Biochemist: The target is the lipid A export ATP-binding/permease protein MsbA from Actinomycetes, possibly just one domain of it.

Target sequence: MREVVLVASHDADLFPGTITENISAGPYVDEALTAAAVDEVASALPNGVATAVTERGRSLSGGQRQRVALARALAVDAPVLVLHDPTTAVDTVTEARIAAGLAALRRGRTTIIVTTSPALLATTDRVVLLDDGRIVEQGSHAVLAARADYRAAVLA

Starting binder: SSALRRTERALRREFERNGYVFEMDDGEREELLEVLEEHFGEFSRADLRALLPIIEYLASYPAGRLVGIVIRPRRR

Co-folded model of the target and the binder:
Amino acid sequence: MREVVLVASHDADLFPGTITENISAGPYVDEALTAAAVDEVASALPNGVATAVTERGRSLSGGQRQRVALARALAVDAPVLVLHDPTTAVDTVTEARIAAGLAALRRGRTTIIVTTSPALLATTDRVVLLDDGRIVEQGSHAVLAARADYRAAVLA
Amino acid sequence: SSALRRTERALRREFERNGYVFEMDDGEREELLEVLEEHFGEFSRADLRALLPIIEYLASYPAGRLVGIVIRPRRR
Repeated sequence: MREVVLVASHDADLFPGTITENISAGPYVDEALTAAAVDEVASALPNGVATAVTERGRSLSGGQRQRVALARALAVDAPVLVLHDPTTAVDTVTEARIAAGLAALRRGRTTIIVTTSPALLATTDRVVLLDDGRIVEQGSHAVLAARADYRAAVLA
Repeated sequence: SSALRRTERALRREFERNGYVFEMDDGEREELLEVLEEHFGEFSRADLRALLPIIEYLASYPAGRLVGIVIRPRRR
């Protein structure tokens, strides 16, 4: 089961090392970098992907760390990937780009995103609404957005 | 829950058309729940337990899916 399902959270489980070292967890490093918009992070840093991820020298922003953590999870190319709020500190324009890149990279794989982000939810094939351990409804983001209870959870 | 069982039946019917069945034993489900609790600590155990059959079903889907899960926060 562990070889099939990878669970990744939004908090940075980054270890001391370069951005490249943190992402090199599987066969699709370059594709993962692009899908998670880490190439944009690298272009803003003087050392690019060789930038050290440490508390002592230079700290990545929360959004930059989220992108590196997402890229690491994507690079594994797990058959099933479960993500928790991978872009909460990422700006809306960049988040939309990540959503599209994630959908493209994960084609043919199973990806489950636990989130309230409209940008991410809009790219999914289906959304499942849970309340108090129960499935309340399921459908596309566009269809569910007509429901007041859904809008309260997502758009509020 | 009854809503969960209805959802499972609808998805299972679709999978039976494609000839795939995926199941976890109780030990595998408990291991995944522990991992979910570690990574999704702000959600209740009941909400995370409701994810297990969804993950299990989708893990068997051969074409792959990108599925969003919205968990409503609890109020105290």

Structural biologist: All structures and outcomes here come from computer prediction, and none has been checked at the bench.

Biochemist: How does the binder variant H39L/I54V/I71Y fare?

Structural biologist: H39, in the second helix, touches target V7 and S9 and hydrogen-bonds to H84. I54 rests on target L130 and I135, and I71, in the binder's strand, on V114 and L130. Predicted binding is greatly reduced. L39 bonds to S9 instead, V54 hardly reaches its partners, and Y71 loses V114. Poorer hydrophobic packing may be responsible, and the starting design remains the template.

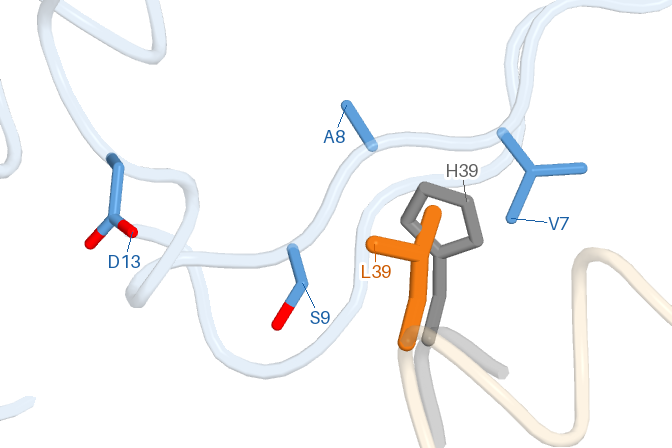
H39L beside target V7, S9 and D13, with the old side chain gray, the new one orange and target residues blue. The close-ups each come from a single predicted structure, whose polar contacts are dashed; only those that persist from model to model count as bonds in the text.

Biochemist: What about L36E/R72L/R74K?

Structural biologist: L36 sits against target V7. R72, just past the strand, forms a salt bridge with target D131, while R74 has no lasting partner. This is expected to be a weaker binder. E36 leaves V7, and L72 keeps the backbone bond to target L130 but cannot pair with D131's charge. Either loss could matter.

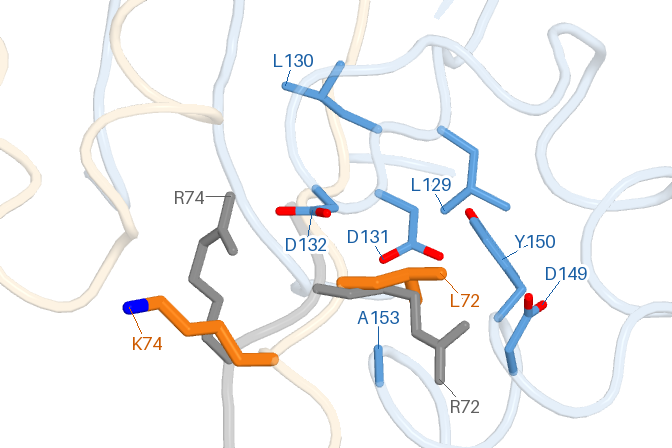
R72L and R74K near target L129, D131 and D149.

Biochemist: And A63S/V70D/R72E?

Structural biologist: A63 grazes target G108, V70 nestles among L121, L129, Y150 and V154, and R72 pairs with D131. The variant is far less likely to bind, by the model, which finds no reliable placement for it. Burying an aspartate and setting a glutamate beside D131 are both plausible causes.

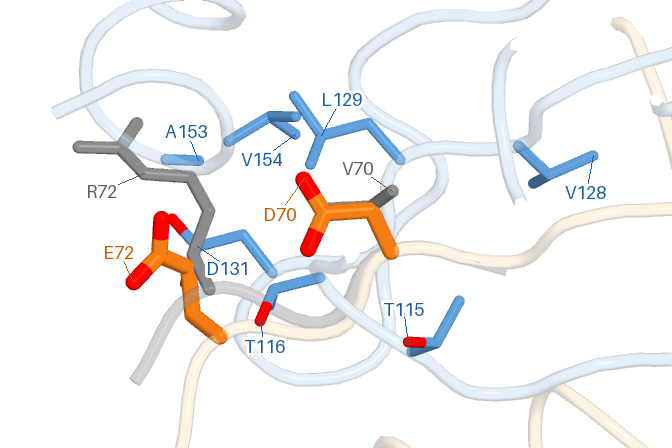
V70D and R72E with target L129, D131 and V154.

Biochemist: What does F22Y/E42Y/V67I do?

Structural biologist: F22 brushes target M1, E42 lies near the like-charged D85, and V67 makes backbone bonds to T111 and I113. The variant is disfavored by the calculation. Y22 and I67 behave like their predecessors, and Y42 meets target H10. Binder H39 and L58 lose hydrogen bonds, but the cause is unclear.

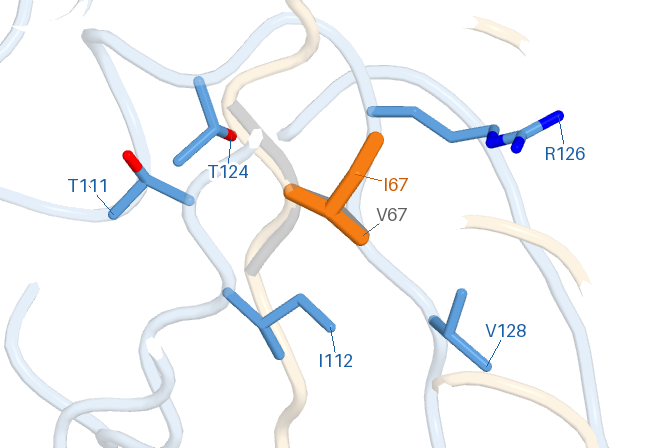
V67I among target T111, I112, R126 and V128.

Biochemist: How about T7S/H39V/V67Y?

Structural biologist: T7 skims target Q138, H39 lies on V7 and S9, and V67 pairs with the target's backbone. Predicted binding is essentially unchanged, so the template stays. V39 keeps its neighbors, and Y67 adds packing against target R126 and V128. Both positions apparently have some latitude.

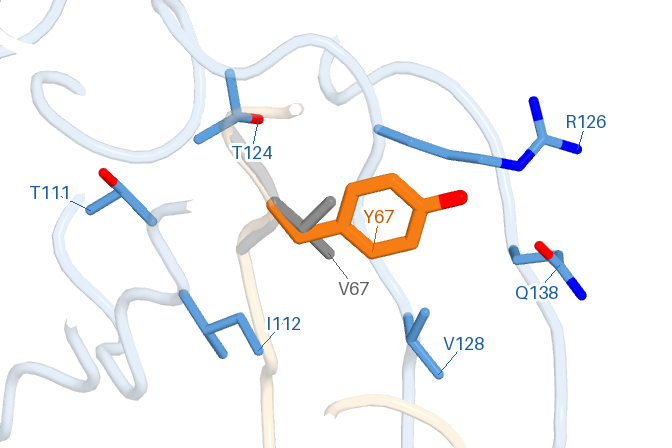
V67Y alongside target R126, V128 and Q138.

Biochemist: What happens with F22Y/G27E/V35E?

Structural biologist: Loop residue F22 only brushes target M1. In the second helix, G27 has no steady partner and V35 touches target V7. This is expected to be a stronger binder, and it becomes the template. Y22 settles onto target M1 and V4, E35 keeps V7 while forming a salt bridge with R2, and E27 stays free. A better hold on the target's N-terminus may explain it, though F22Y also appeared in a disfavored variant.

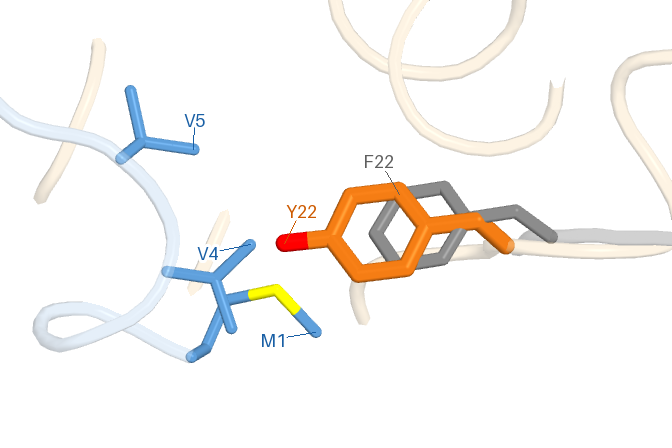
F22Y next to target M1, V4 and V5.

Biochemist: And E35V/I54F/L58W on that template?

Structural biologist: E35 holds target R2, while in the third helix I54 touches target I135 and L58 touches I112. The variant is far inferior by the score. The salt bridge disappears, F54 adds target V128, and W58 loses I112. The rings may fit badly, but the lost charge pair could contribute too.

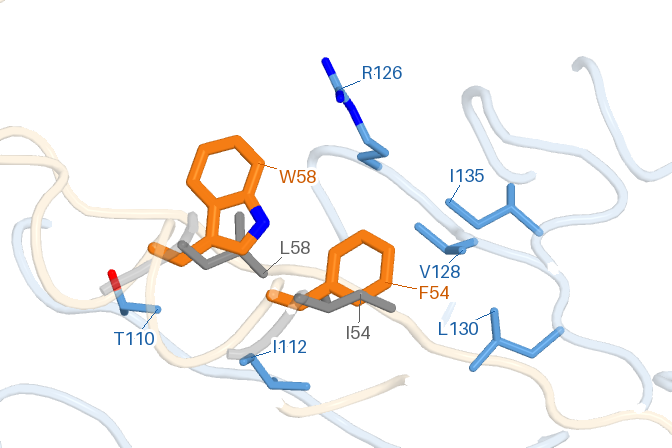
I54F and L58W near target I112, V128 and I135.

Biochemist: Next is Y22L/A50L/V70Y.

Structural biologist: Y22 covers target M1 and V4, A50 meets L130 and G133, and V70 fills the pocket by L121 and Y150. Predicted binding is reduced. L22 lets go, L50 adds target R134, and Y70 gains T116 and A153 but loses Y150. The new contacts seem not to repay those given up.

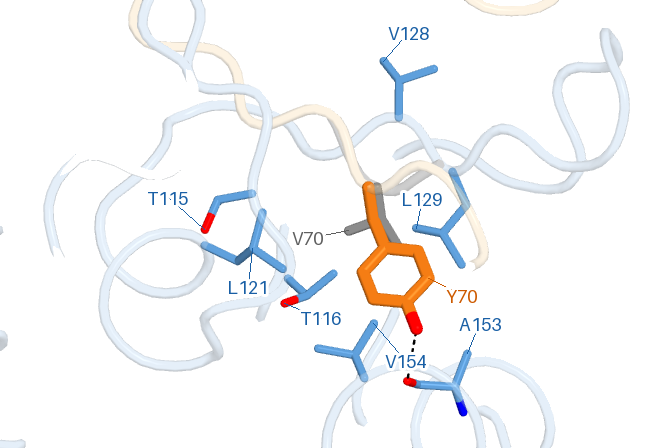
V70Y amid target T116, L121, L129 and A153.

Biochemist: What of E8A/E23D/L66I?

Structural biologist: E8 and E23 lightly touch target I135 and M1, respectively. Strand residue L66 lies against target A103, T111, I113 and T124. The variant is less likely to bind, by the model. A8 and D23 lose those faint contacts, while I66 retains all of leucine's. The contacts offer little explanation.

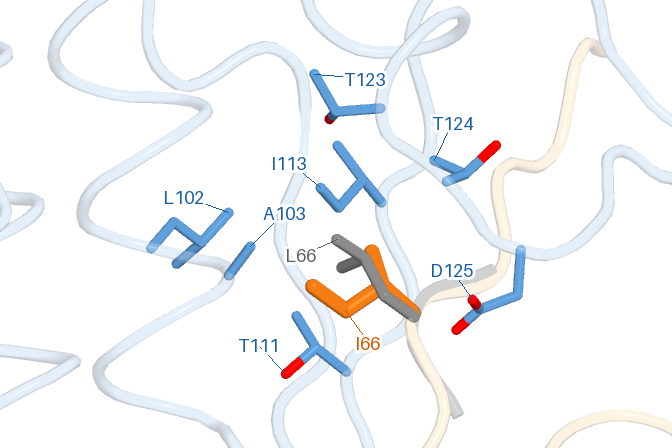
L66I with target A103, T111, I113 and T124.

Biochemist: And Y22V/D47Q/P73L?

Structural biologist: Y22 rests on target M1 and V4, D47 hydrogen-bonds to the backbone of D132 and G133, and P73 grazes A153. The result is inferior by the score. None of the replacements keeps a steady contact. Aspartate's short, charged side chain probably suits that target turn, though losing the tyrosine may also count.

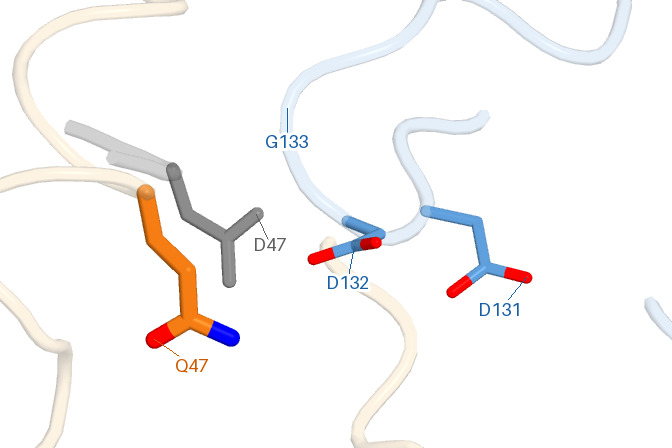
D47Q by target D131, D132 and G133.

Biochemist: How does R13E/F40M/L66Q compare?

Structural biologist: R13, in the first helix, has no regular partner. Loop residue F40 contacts target V7, V82, L83, H84 and V114, and L66 lies on A103, T111, I113 and T124. This variant is favored by the calculation and becomes the template. E13 stays free, M40 keeps only H84 and V114, and Q66 keeps T124 and the bonds to target D125. Binder R65 gains a hydrogen bond to target T110, but packing shrinks overall, so the contacts don't account for the gain.

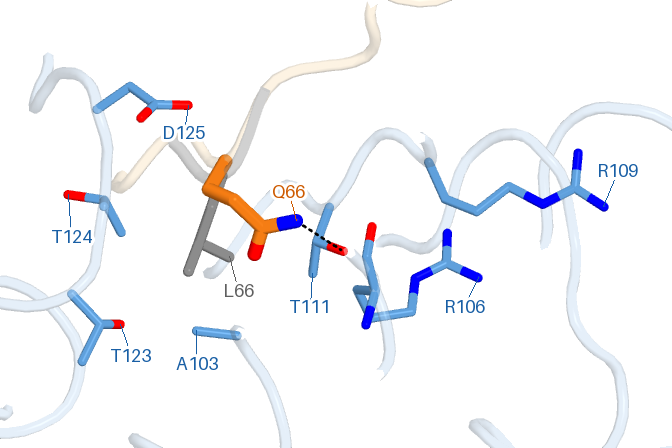
L66Q near target T123, T124 and D125.

Biochemist: What comes of L4Q/L36I/F43L?

Structural biologist: L4 skims target I135, L36 touches V7, and F43 lies on H84 and V114. The variant is expected to be a weaker binder. Q4 detaches, I36 scarcely reaches V7, and L43 loses V114. Binder E35 also yields its salt bridge to E31. Thinner packing along this face is a likely cause.

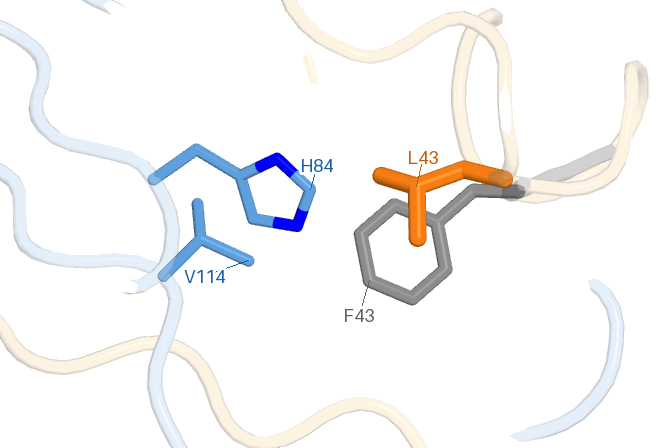
F43L beside target H84 and V114.

Biochemist: And L58I/V67I/I71V?

Structural biologist: L58 contacts target T110 and I112, V67 pairs with T111 and I113, and I71 covers V114 and L130. Predicted binding is reduced. I67 keeps the backbone bonds, but I58 loses I112 and V71 hardly reaches either partner. Even conservative substitutions seem to loosen the fit.

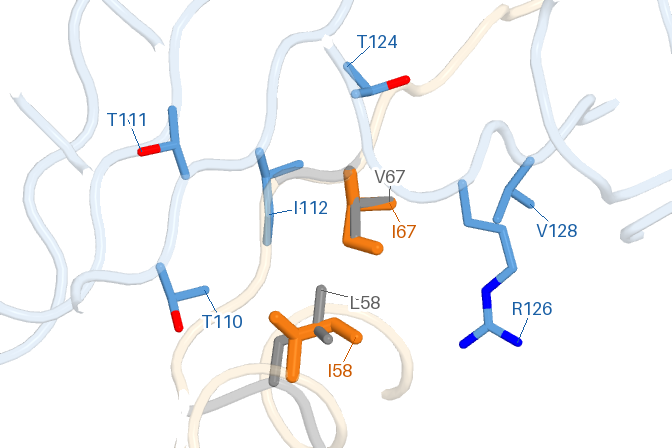
V67I and L58I around target T110, T111 and I112.

Biochemist: What about V67W/G68F/I69F?

Structural biologist: In the template, this stretch pairs with target strands on both sides: V67 and I69 with the one containing I113, and G68 with R126 and V128. The variant is heavily disfavored by the calculation, with no dependable bound arrangement. Consecutive large rings probably cannot fit into the sheet, although tyrosine was tolerated at 67.

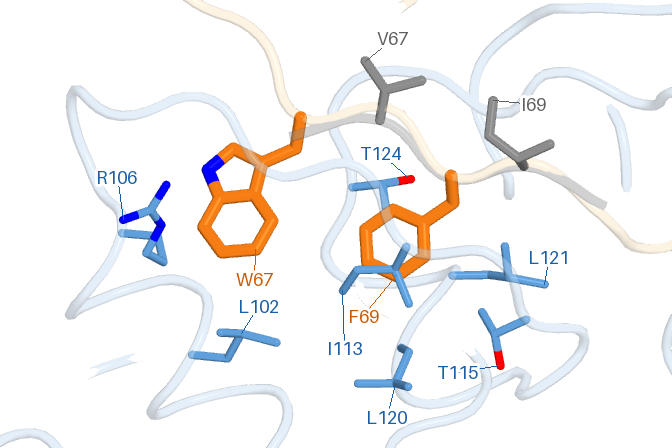
I69F and V67W with target L102, I113 and L121.

Biochemist: How does A46E/I69G/R72P do?

Structural biologist: A46 brushes target G133, I69 packs among I112, V114, V128 and L130, and R72 pairs with D131. It is much less likely to bind, by the model. E46 approaches the like-charged target D132, G69 retains only backbone bonds, and P72 loses both the salt bridge and the bond to L130, as proline lacks an amide hydrogen. Each could be costly.

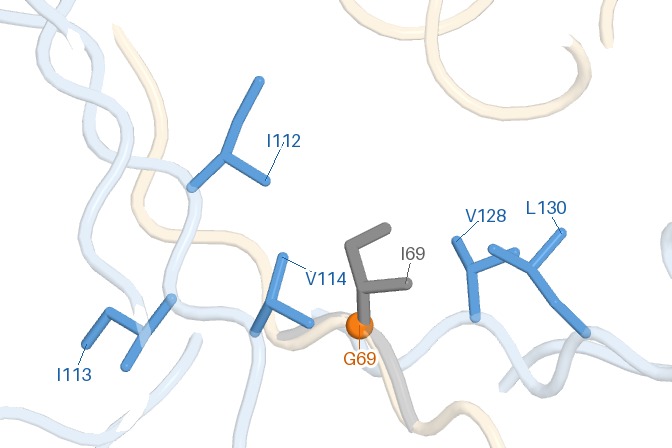
I69G among target I112, V114, V128 and L130.

Biochemist: And D47E/A50P/I69D?

Structural biologist: D47 bonds to the target's D132–G133 turn, A50 touches L130 and G133, and I69 occupies the hydrophobic cluster. Predicted binding is sharply reduced. E47 loses the hydrogen bonds, P50 trades L130 for I135, and D69 packs only against V114. A buried charge and a proline within a helix are both likely liabilities.

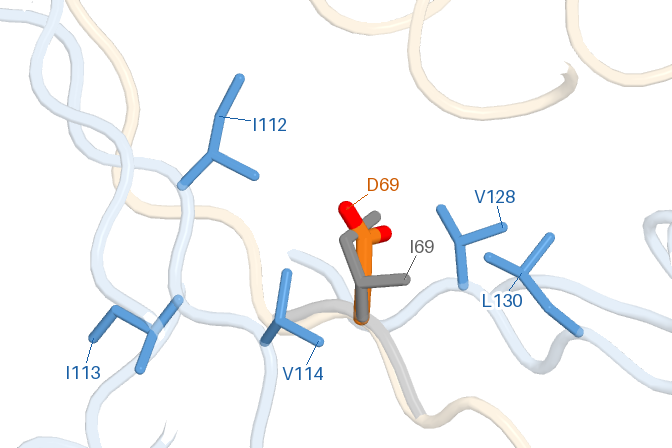
I69D facing target I112, V114, V128 and L130.

Biochemist: Which design comes out best overall?

Structural biologist: The one carrying F22Y/G27E/V35E and R13E/F40M/L66Q. It is superior to the start by the score and has a confidently predicted interface, though no substitution's contribution is isolated.

Final binder: SSALRRTERALREEFERNGYVYEMDDEEREELLEELEEHMGEFSRADLRALLPIIEYLASYPAGRQVGIVIRPRRR

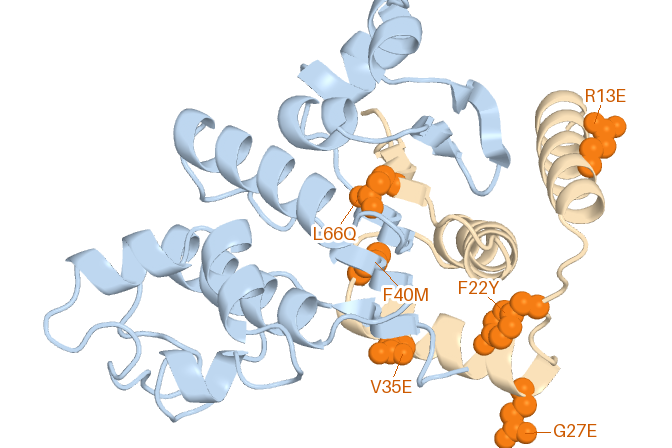
The final complex, with the target pale blue, the binder pale orange and side chains that differ from the start as orange spheres.

Biochemist: So what does this target want from a binder?

Structural biologist: The predictions favor a strand, binder residues 65–71, that pairs with target T111–T115 on one side and D125–L130 on the other. They favor branched hydrophobic side chains at binder I69, V70 and I71, with L36, F43, I54 and L58 packing around them. At the edges, they favor binder R72 against target D131, D47 against the D132–G133 backbone, and Y22 and E35 against the N-terminus. Binder position 66 accepts glutamine and 40 accepts methionine.

Because substitutions come in groups, the warnings are inferences: avoid acids at 69 and 70, a run of bulky rings in the strand, shortened hydrophobic anchors, and proline where the backbone must donate a hydrogen bond.